The target is a putative acyl carrier protein from bacteria. The site on it is a mostly helical surface with an adjoining loop, where hydrophobic side chains lie among small polar and charged ones.

Target sequence: MNQADIIAKLQTIFDTVLLDPAVLTPATTAKDVPEWDSLTHISLMVTVEKEFSVRFRVGEVENARNVGELADLILKRMKEA

The binder is a nanobody, starting from this sequence: EVQLVESGGGLVQPGRSLTLSCAASGFTDDFYGAGWYRQAPGKQRELVAAIIFGSTEYADSVKGRFTISRDNAKNSIYLQMNSLRPEDTALYYCARNHLNSRGILPLVWGQGTQVTVSS

Co-folded model of the target and the binder:
């Protein structure tokens, strides 16, 4: 899988968890997704961990500045499995 | 079926208080997070207050005026709104995490309760 494949799966997750999701690109940030707040963040990240079979370290997701960096983190954790 | 029902909205004068309630049914007793959103006409829905893993969070515009709380025995969350302002006028929704049949954790939403702050 590559970054684009991960972002496509993230789009599906966002479409499921959020009522009015935005179209995701590598440059998309949390500010570009109005429904992405502290509460929905929990839903999104727990769902990501389940769908990709990965576990994030404490604080690590918060270091990703955009969807591209989040996708790269997911790829890294998938390869370490 | 999982369901959230809000109550406690109404018309109040500026400076007054209201308490909103959100009763949950069909949920298990554990949740990752729950909160209150509001949506004013022509504006996007915003998170006002949340309980996330036992910690509370508030939008800057309501800090010091609003308090979210939880009553596990009644399976309910509350929003105490003090010192209400006209800009607090909105439809208020409660929301709570829930696993769906795919194991995905979307928010479940109530139908909303209207709060109107006007002279």
């Amino acid at each position: 899988m590559n970054q684009a494949d991960i972002i496509a799966k993230l789009q599906t997750i966002f479409d499921t968890v959020l009522l009015d999701p935005a179209v995701l690109t590598p440059a998309t940030t949390a500010k570009d997704v109005p429904e992405w707040d502290s509460l929905t963040h929990i839903s999104l990240m727990v769902t990501v961990e389940k769908e990709f079979s990965v576990r994030f370290r404490v604080g690590e997701v918060e270091n990703a500045r955009n969807v591209g960096e989040l996708a790269d983190l997911i790829l890294k954790r998938m390869k370490e499995a | 079926e999982v369901q959230l029902v809000e109550s406690g909205g109404g018309l109040v004068q500026p400076g007054r208080s209201l308490t909103l309630s959100c009763a949950a049914s069909g949920f298990t007793d554990d949740f990752y997070g729950a909160g209150w959103y509001r949506q004013a006409p022509g504006k996007q829905r915003e998170l006002v207050a949340a309980i996330i893993f036992g910690s509370t969070e508030y939008a800057d515009s309501v800090k010091g005026r609003f308090t979210i709380s939880r009553d596990n025995a009644k399976n309910s969350i509350y929003l105490q709104m003090n010192s209400l302002r006209p800009e607090d006028t909105a439809l208020y929704y409660c929301a709570r995490n829930h696993l769906n049949s795919r194991g995905i954790l979307p928010l479940v939403w109530g139908q909303g309760t209207q709060v109107t702050v006007s002279s």

Numbering runs sequentially along each chain and follows no antibody scheme. None of these binders has been made or tested, so all structures and binding effects are computed.

At the start, the binder's framework residues Tyr37 and Leu47 lie against target Asp37 and Leu39. Tyr32 in CDR1, with Ile52 and Phe53 in CDR2, meets target Ile42. In CDR3, Ile104 and Leu105 rest near target Thr47, while Leu107 touches target Leu39. Each variant is built on the best design so far.

## Gly33 to Ile

According to the prediction, Gly33 to Ile makes the binder worse at holding the target. This CDR1 glycine only grazes target Leu39, whereas isoleucine packs against Leu39 and Ile42. However, neighbouring binder Tyr32 loses target Ile42 and Val46, and binder Leu105 stops packing against target Ser43. The added bulk may displace more useful contacts than it creates.

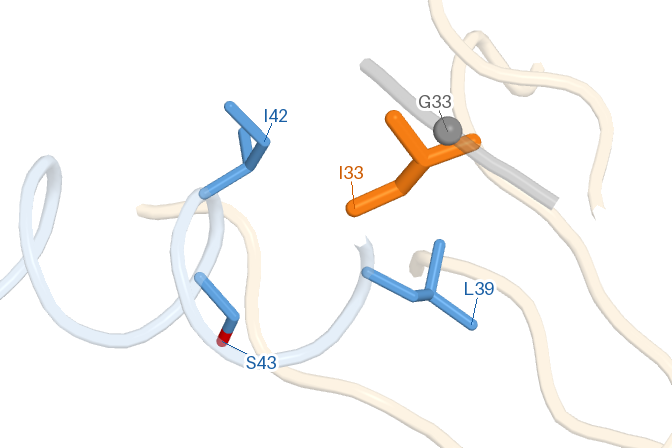
Gly33 to Ile beside target Leu39, Ile42 and Ser43, with the old residue gray, the new one orange and the target's residues blue. Each close-up shows one of several predicted models, with close polar atoms joined by dashes; only those that persist from model to model count as bonds in the text.

## Gly35 to Tyr

Binding-wise, the Gly35 to Tyr variant is predicted to be severely impaired. Gly35, also in CDR1, makes only glancing contact with target Leu39, and with tyrosine the binder cannot be placed reliably. A plausible reading is that there is no room here for a large ring.

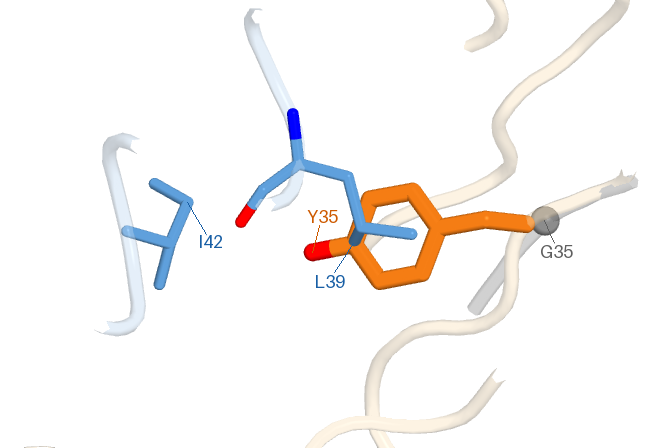
Gly35 to Tyr, overlaid on the earlier design's pose, with target Leu39 and Ile42.

## Tyr32 to Leu, Pro106 to Phe, Leu107 to Tyr

With Tyr32 to Leu in CDR1, plus Pro106 to Phe and Leu107 to Tyr in CDR3, predicted binding weakens sharply. Beforehand, Tyr32 covers target Ile42 and Val46, Pro106 brushes target Thr16 and Ser43, and Leu107 rests on target Leu39. The variant has no dependable pose, so the loss cannot be traced to one contact or mutation.

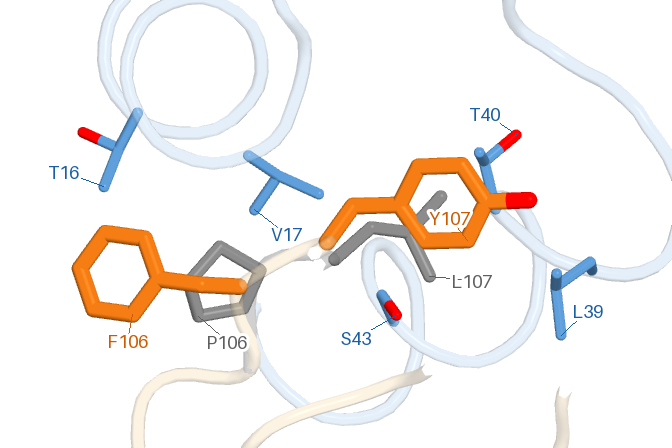
Leu107 to Tyr and Pro106 to Phe, with target Thr16, Val17, Leu39, Thr40 and Ser43.

## Leu105 to His

The Leu105 to His variant is expected to be a weaker binder than the best design so far. Leu105 in CDR3 packs against target Ser43 and Val46, and its backbone hydrogen-bonds to Ser43 and Thr47. Histidine keeps only a faint touch on Ser43. The leucine side chain probably helps hold its own backbone where those bonds can form.

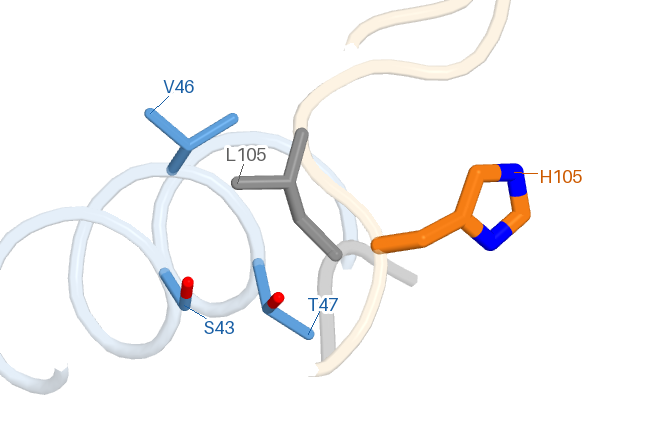
Leu105 to His, with target Ser43, Val46 and Thr47.

## Phe31 to Ile, Asn97 to Phe, Pro106 to Arg

According to the prediction, combining Phe31 to Ile, Asn97 to Phe and Pro106 to Arg loosens the binder's hold. Position 31 in CDR1 has no stable target contact either way. In CDR3, Phe97 turns light touches on target Leu39, Ile42 and Ser43 into packing, while position 106 stays marginal. Binder Tyr32 loses target Ile42 and Val46, so new packing again accompanies losses nearby, though no mutation can be singled out.

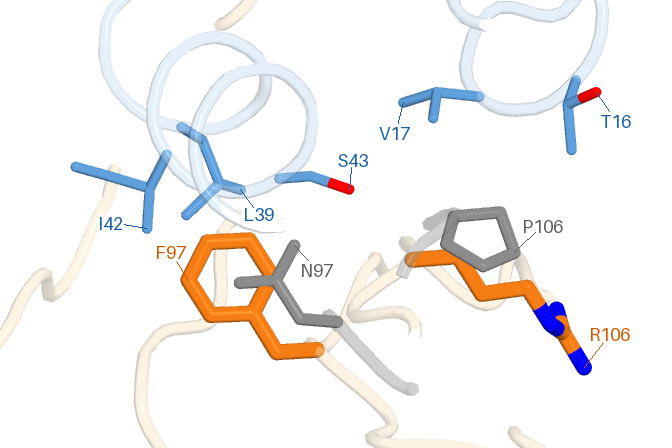
Asn97 to Phe and Pro106 to Arg, with target Thr16, Val17, Leu39, Ile42 and Ser43.

## Phe53 to Leu

In modelled binding, the Phe53 to Leu variant is impaired. The CDR2 ring lies against target Ile42, but leucine makes no lasting contact, perhaps because its reach is shorter. Binder Leu105 also loses its backbone hydrogen bond to target Ser43, so the effect extends to another loop.

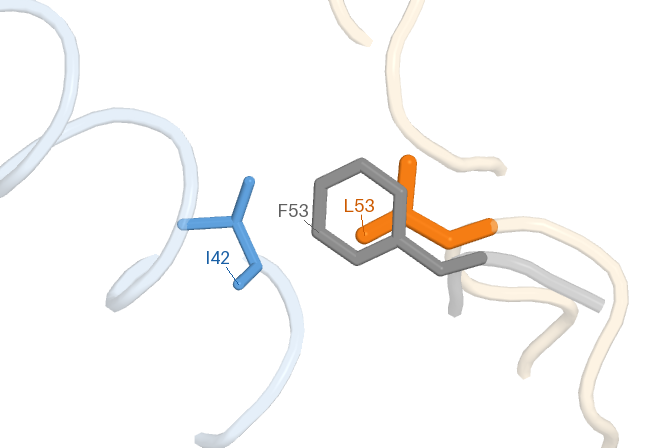
Phe53 to Leu, with target Ile42.

## Leu107 to Ile

With Leu107 to Ile, computed binding weakens greatly. The CDR3 leucine sits against target Leu39, while the variant finds no convincing pose. The two side chains share size and hydrophobic character, but isoleucine branches closer to the backbone, which suggests that shape matters here.

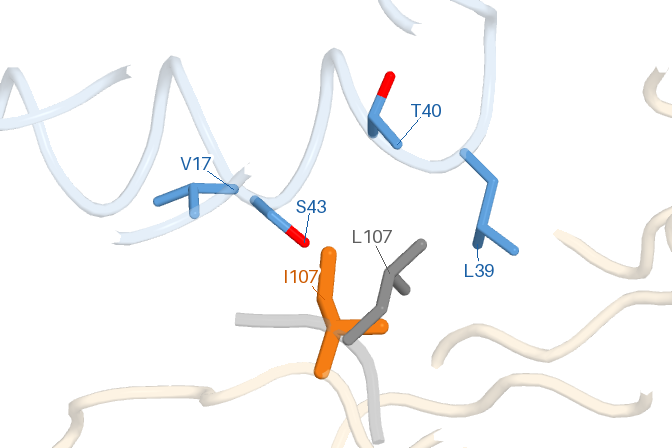
Leu107 to Ile, overlaid on the earlier design's pose, with target Val17, Leu39, Thr40 and Ser43.

## Leu107 to Asn

The Leu107 to Asn variant is predicted to be a much weaker binder than the best design so far. Again the complex cannot be modelled with confidence. Asparagine branches where leucine does, but its polar amide is presumably a poor partner for target Leu39, so a similar outline seems insufficient.

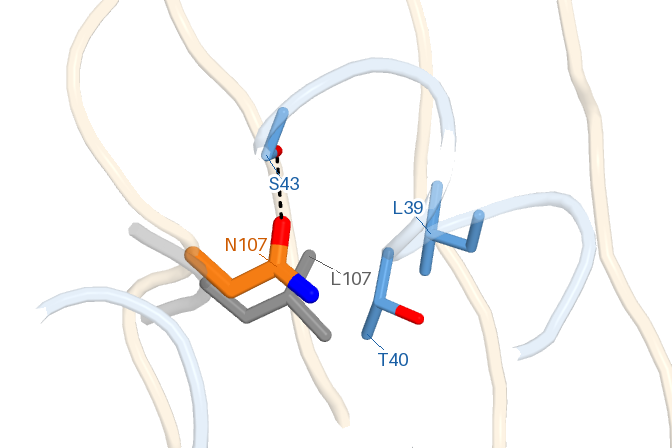
Leu107 to Asn, with target Leu39, Thr40 and Ser43.

## Leu105 to Thr

According to the prediction, Leu105 to Thr leaves the binder worse at holding the target. Leucine's packing and backbone hydrogen bonds give way to a slight touch on target Val46, and the pose shifts. New contacts appear, including binder Arg45 against target Leu19, while binder Tyr32 loses Val46 and Phe53 loses Ile42. Threonine may be too short and polar to seat this part of CDR3.

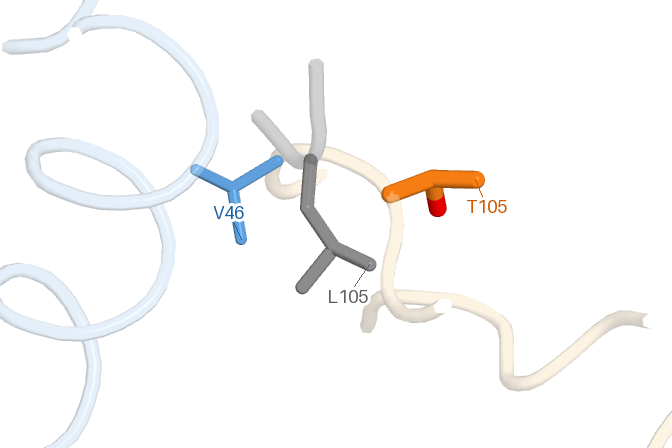
Leu105 to Thr beside target Val46, with the old binder overlaid on the new pose.

## Ile52 to Val, Asn97 to Leu, Leu105 to Gln

Binding-wise, the variant with Ile52 to Val, Asn97 to Leu and Leu105 to Gln is expected to be heavily impaired. It shortens a CDR2 side chain that covers target Ser38, Leu39 and Ile42, removes a polar group near target Ser43, and makes a partner of target Val46 polar. No trustworthy pose emerges. Earlier results make Gln105 a suspect, but its effect is not isolated.

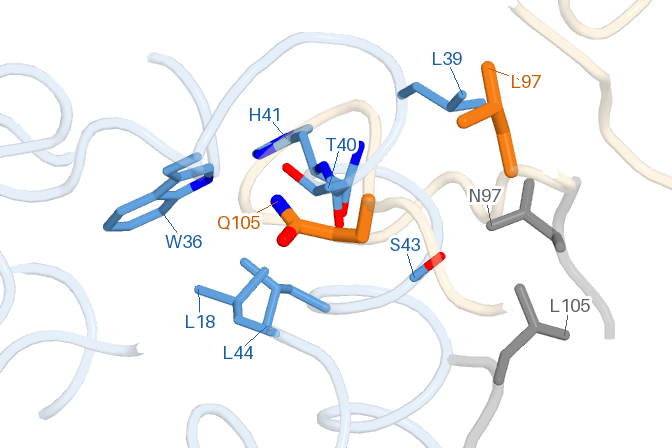
Leu105 to Gln and Asn97 to Leu, overlaid on the earlier design's pose, with target residues including Leu39, Thr40 and Ser43.

## Ile104 to His

With Ile104 to His, predicted binding improves greatly. The CDR3 isoleucine packs against target Thr16 and Thr47. Histidine keeps Thr47, lies against target Lys50 and hydrogen-bonds to target Glu51. This end of the site is charged, so a ring that can both pack and donate a hydrogen bond probably suits it better than a hydrocarbon.

Elsewhere, binder Asn97 gains a hydrogen bond to the backbone of target Leu39, although binder Tyr32 and Leu47 lose their packing on Val46 and Leu39, respectively. His104 is carried forward.

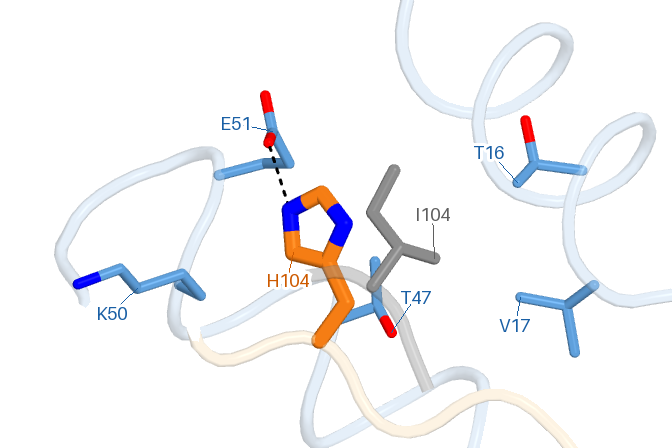
Ile104 to His, with target Thr16, Val17, Thr47, Lys50 and Glu51.

## Ile52 to Tyr, Phe53 to Gly, Asn97 to His

The variant with Ile52 to Tyr, Phe53 to Gly and Asn97 to His is modelled as a stronger binder than the best design so far. Tyr52 covers target Ser38, Leu39 and Ile42, as isoleucine does. Phe53 by now only skims Ile42, which may explain why its ring can be spared.

His97 keeps asparagine's hydrogen bonds to target Ser43 and the Leu39 backbone, and adds packing against Leu39 and Ile42. Binder Leu105, meanwhile, stops packing against Ile42 and Ser43. The gain belongs to the combination, and all three mutations are kept.

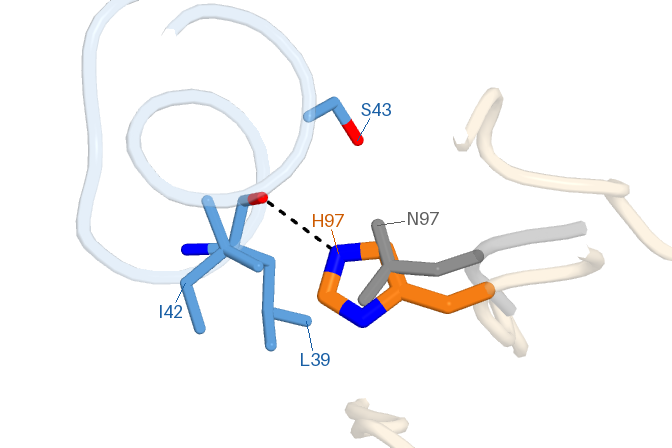
Asn97 to His, with target Leu39, Ile42 and Ser43.

## Leu107 to Arg

According to the prediction, Leu107 to Arg makes the binder far worse at holding the target. Arginine lies against target Thr40 in place of Leu39. Trading a hydrophobic contact for a long, charged side chain is the likely cost, and new packing between binder His97 and target Ser43 does not make up for it.

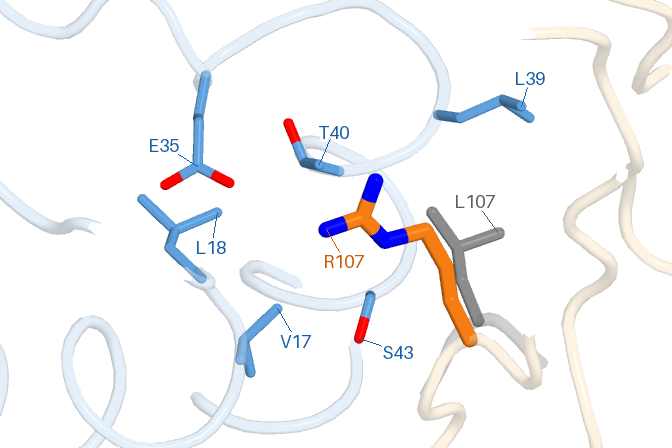
Leu107 to Arg, with target residues including Glu35, Leu39, Thr40 and Ser43.

## Ala50 to Leu

In computed binding, the Ala50 to Leu variant is impaired. Ala50 in CDR2 already rests against target Leu39, and leucine keeps that contact while adding target Ser38. The contacts do not explain the loss, though crowding is one possibility.

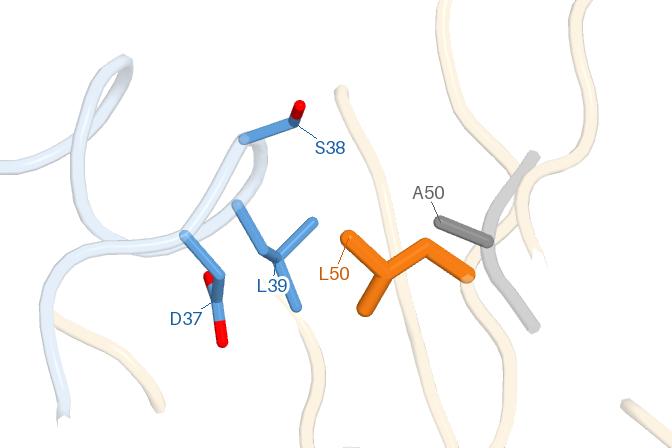
Ala50 to Leu, with target Asp37, Ser38 and Leu39.

## His97 to Phe

With His97 to Phe, binding is expected to weaken drastically. Histidine packs against target Leu39 and Ile42 while hydrogen-bonding to Ser43 and the Leu39 backbone. Phenylalanine has no ring nitrogens to make those bonds. That is a likely cause, but there is no reliable pose to inspect.

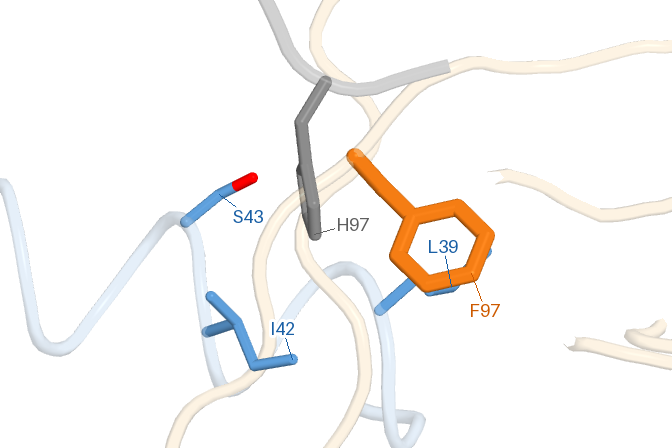
His97 to Phe, overlaid on the earlier design's pose, with target Leu39, Ile42 and Ser43.

## Pro106 to Leu

The Pro106 to Leu variant is predicted to be a stronger binder than the best design so far. Proline hardly reaches target Ser43, whereas leucine packs against target Thr16 and Val17. Next door, binder Leu105 regains packing on target Ile42 and Ser43 and a backbone hydrogen bond to Thr47. Leucine offers more hydrophobic surface, and removing proline's backbone constraint may also let CDR3 settle. Leu106 is carried forward.

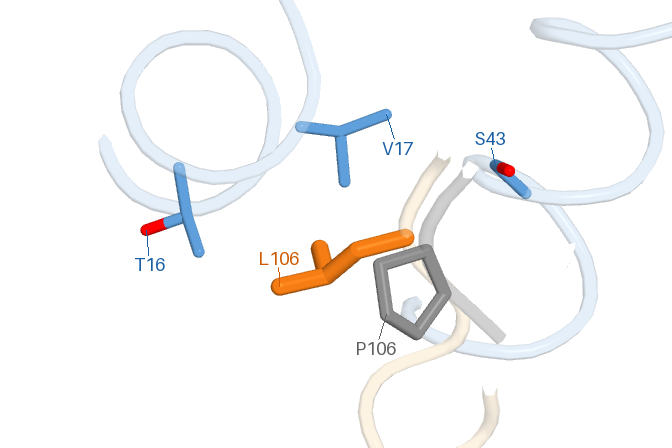
Pro106 to Leu, with target Thr16, Val17 and Ser43.

## His97 to Phe alongside Leu106

According to the prediction, His97 to Phe, now with Leu106 present, makes the binder worse at holding the target. Phenylalanine packs against target Leu39, Ile42 and Ser43 but makes neither of histidine's hydrogen bonds, and binder Leu105 loses the contacts it has just regained. Packing alone seems unable to replace the polar bonds, and His97 stays.

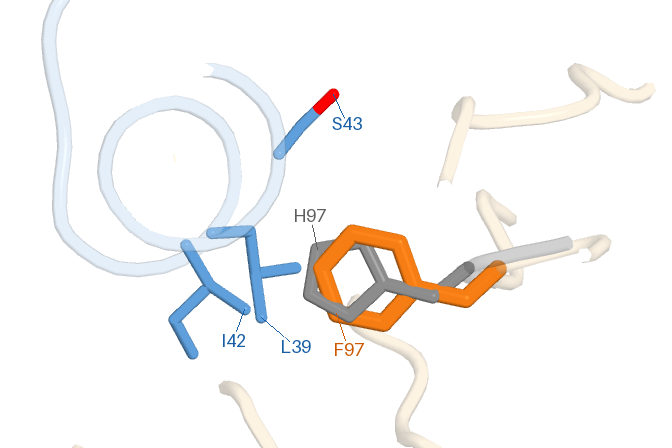
His97 to Phe, with target Leu39, Ile42 and Ser43.

## What the target wants from a binder

The best design overall carries Ile52 to Tyr, Phe53 to Gly, Asn97 to His, Ile104 to His and Pro106 to Leu. It is predicted to bind far better than the starting design, and its interface is modelled with confidence.

Final sequence: EVQLVESGGGLVQPGRSLTLSCAASGFTDDFYGAGWYRQAPGKQRELVAAIYGGSTEYADSVKGRFTISRDNAKNSIYLQMNSLRPEDTALYYCARHHLNSRGHLLLVWGQGTQVTVSS

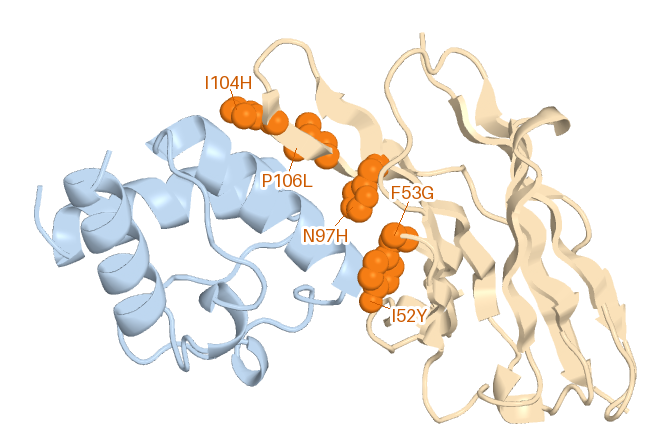
The whole final complex, with the target pale blue, the binder pale orange and the side chains that differ from the start as orange spheres.

The predictions favor a close hydrophobic fit around target Leu39, supplied by binder Tyr37, Leu47, Ala50 and Leu107. At position 107 they prefer leucine to every alternative tried, even isoleucine. Nearby, binder Tyr52 covers target Ser38 and Ile42, while binder Tyr37 and Glu57 hydrogen-bond to target Asp37 and Ser38, respectively.

Along the helical surface, CDR3 carries the interface. Histidines that both pack and hydrogen-bond are favored at binder position 97, facing Ser43 and the Leu39 backbone, and at 104, facing Thr47 and Glu51. Leucines are favored at 105, against target Ile42, Ser43 and Val46, and at 106, against target Thr16 and Val17.

The predictions argue against added bulk at binder positions 33, 35 and 50, polar or charged replacements for Leu105 and Leu107, and a purely hydrophobic ring at 97. They favor extra packing where it leaves the existing hydrogen bonds in place.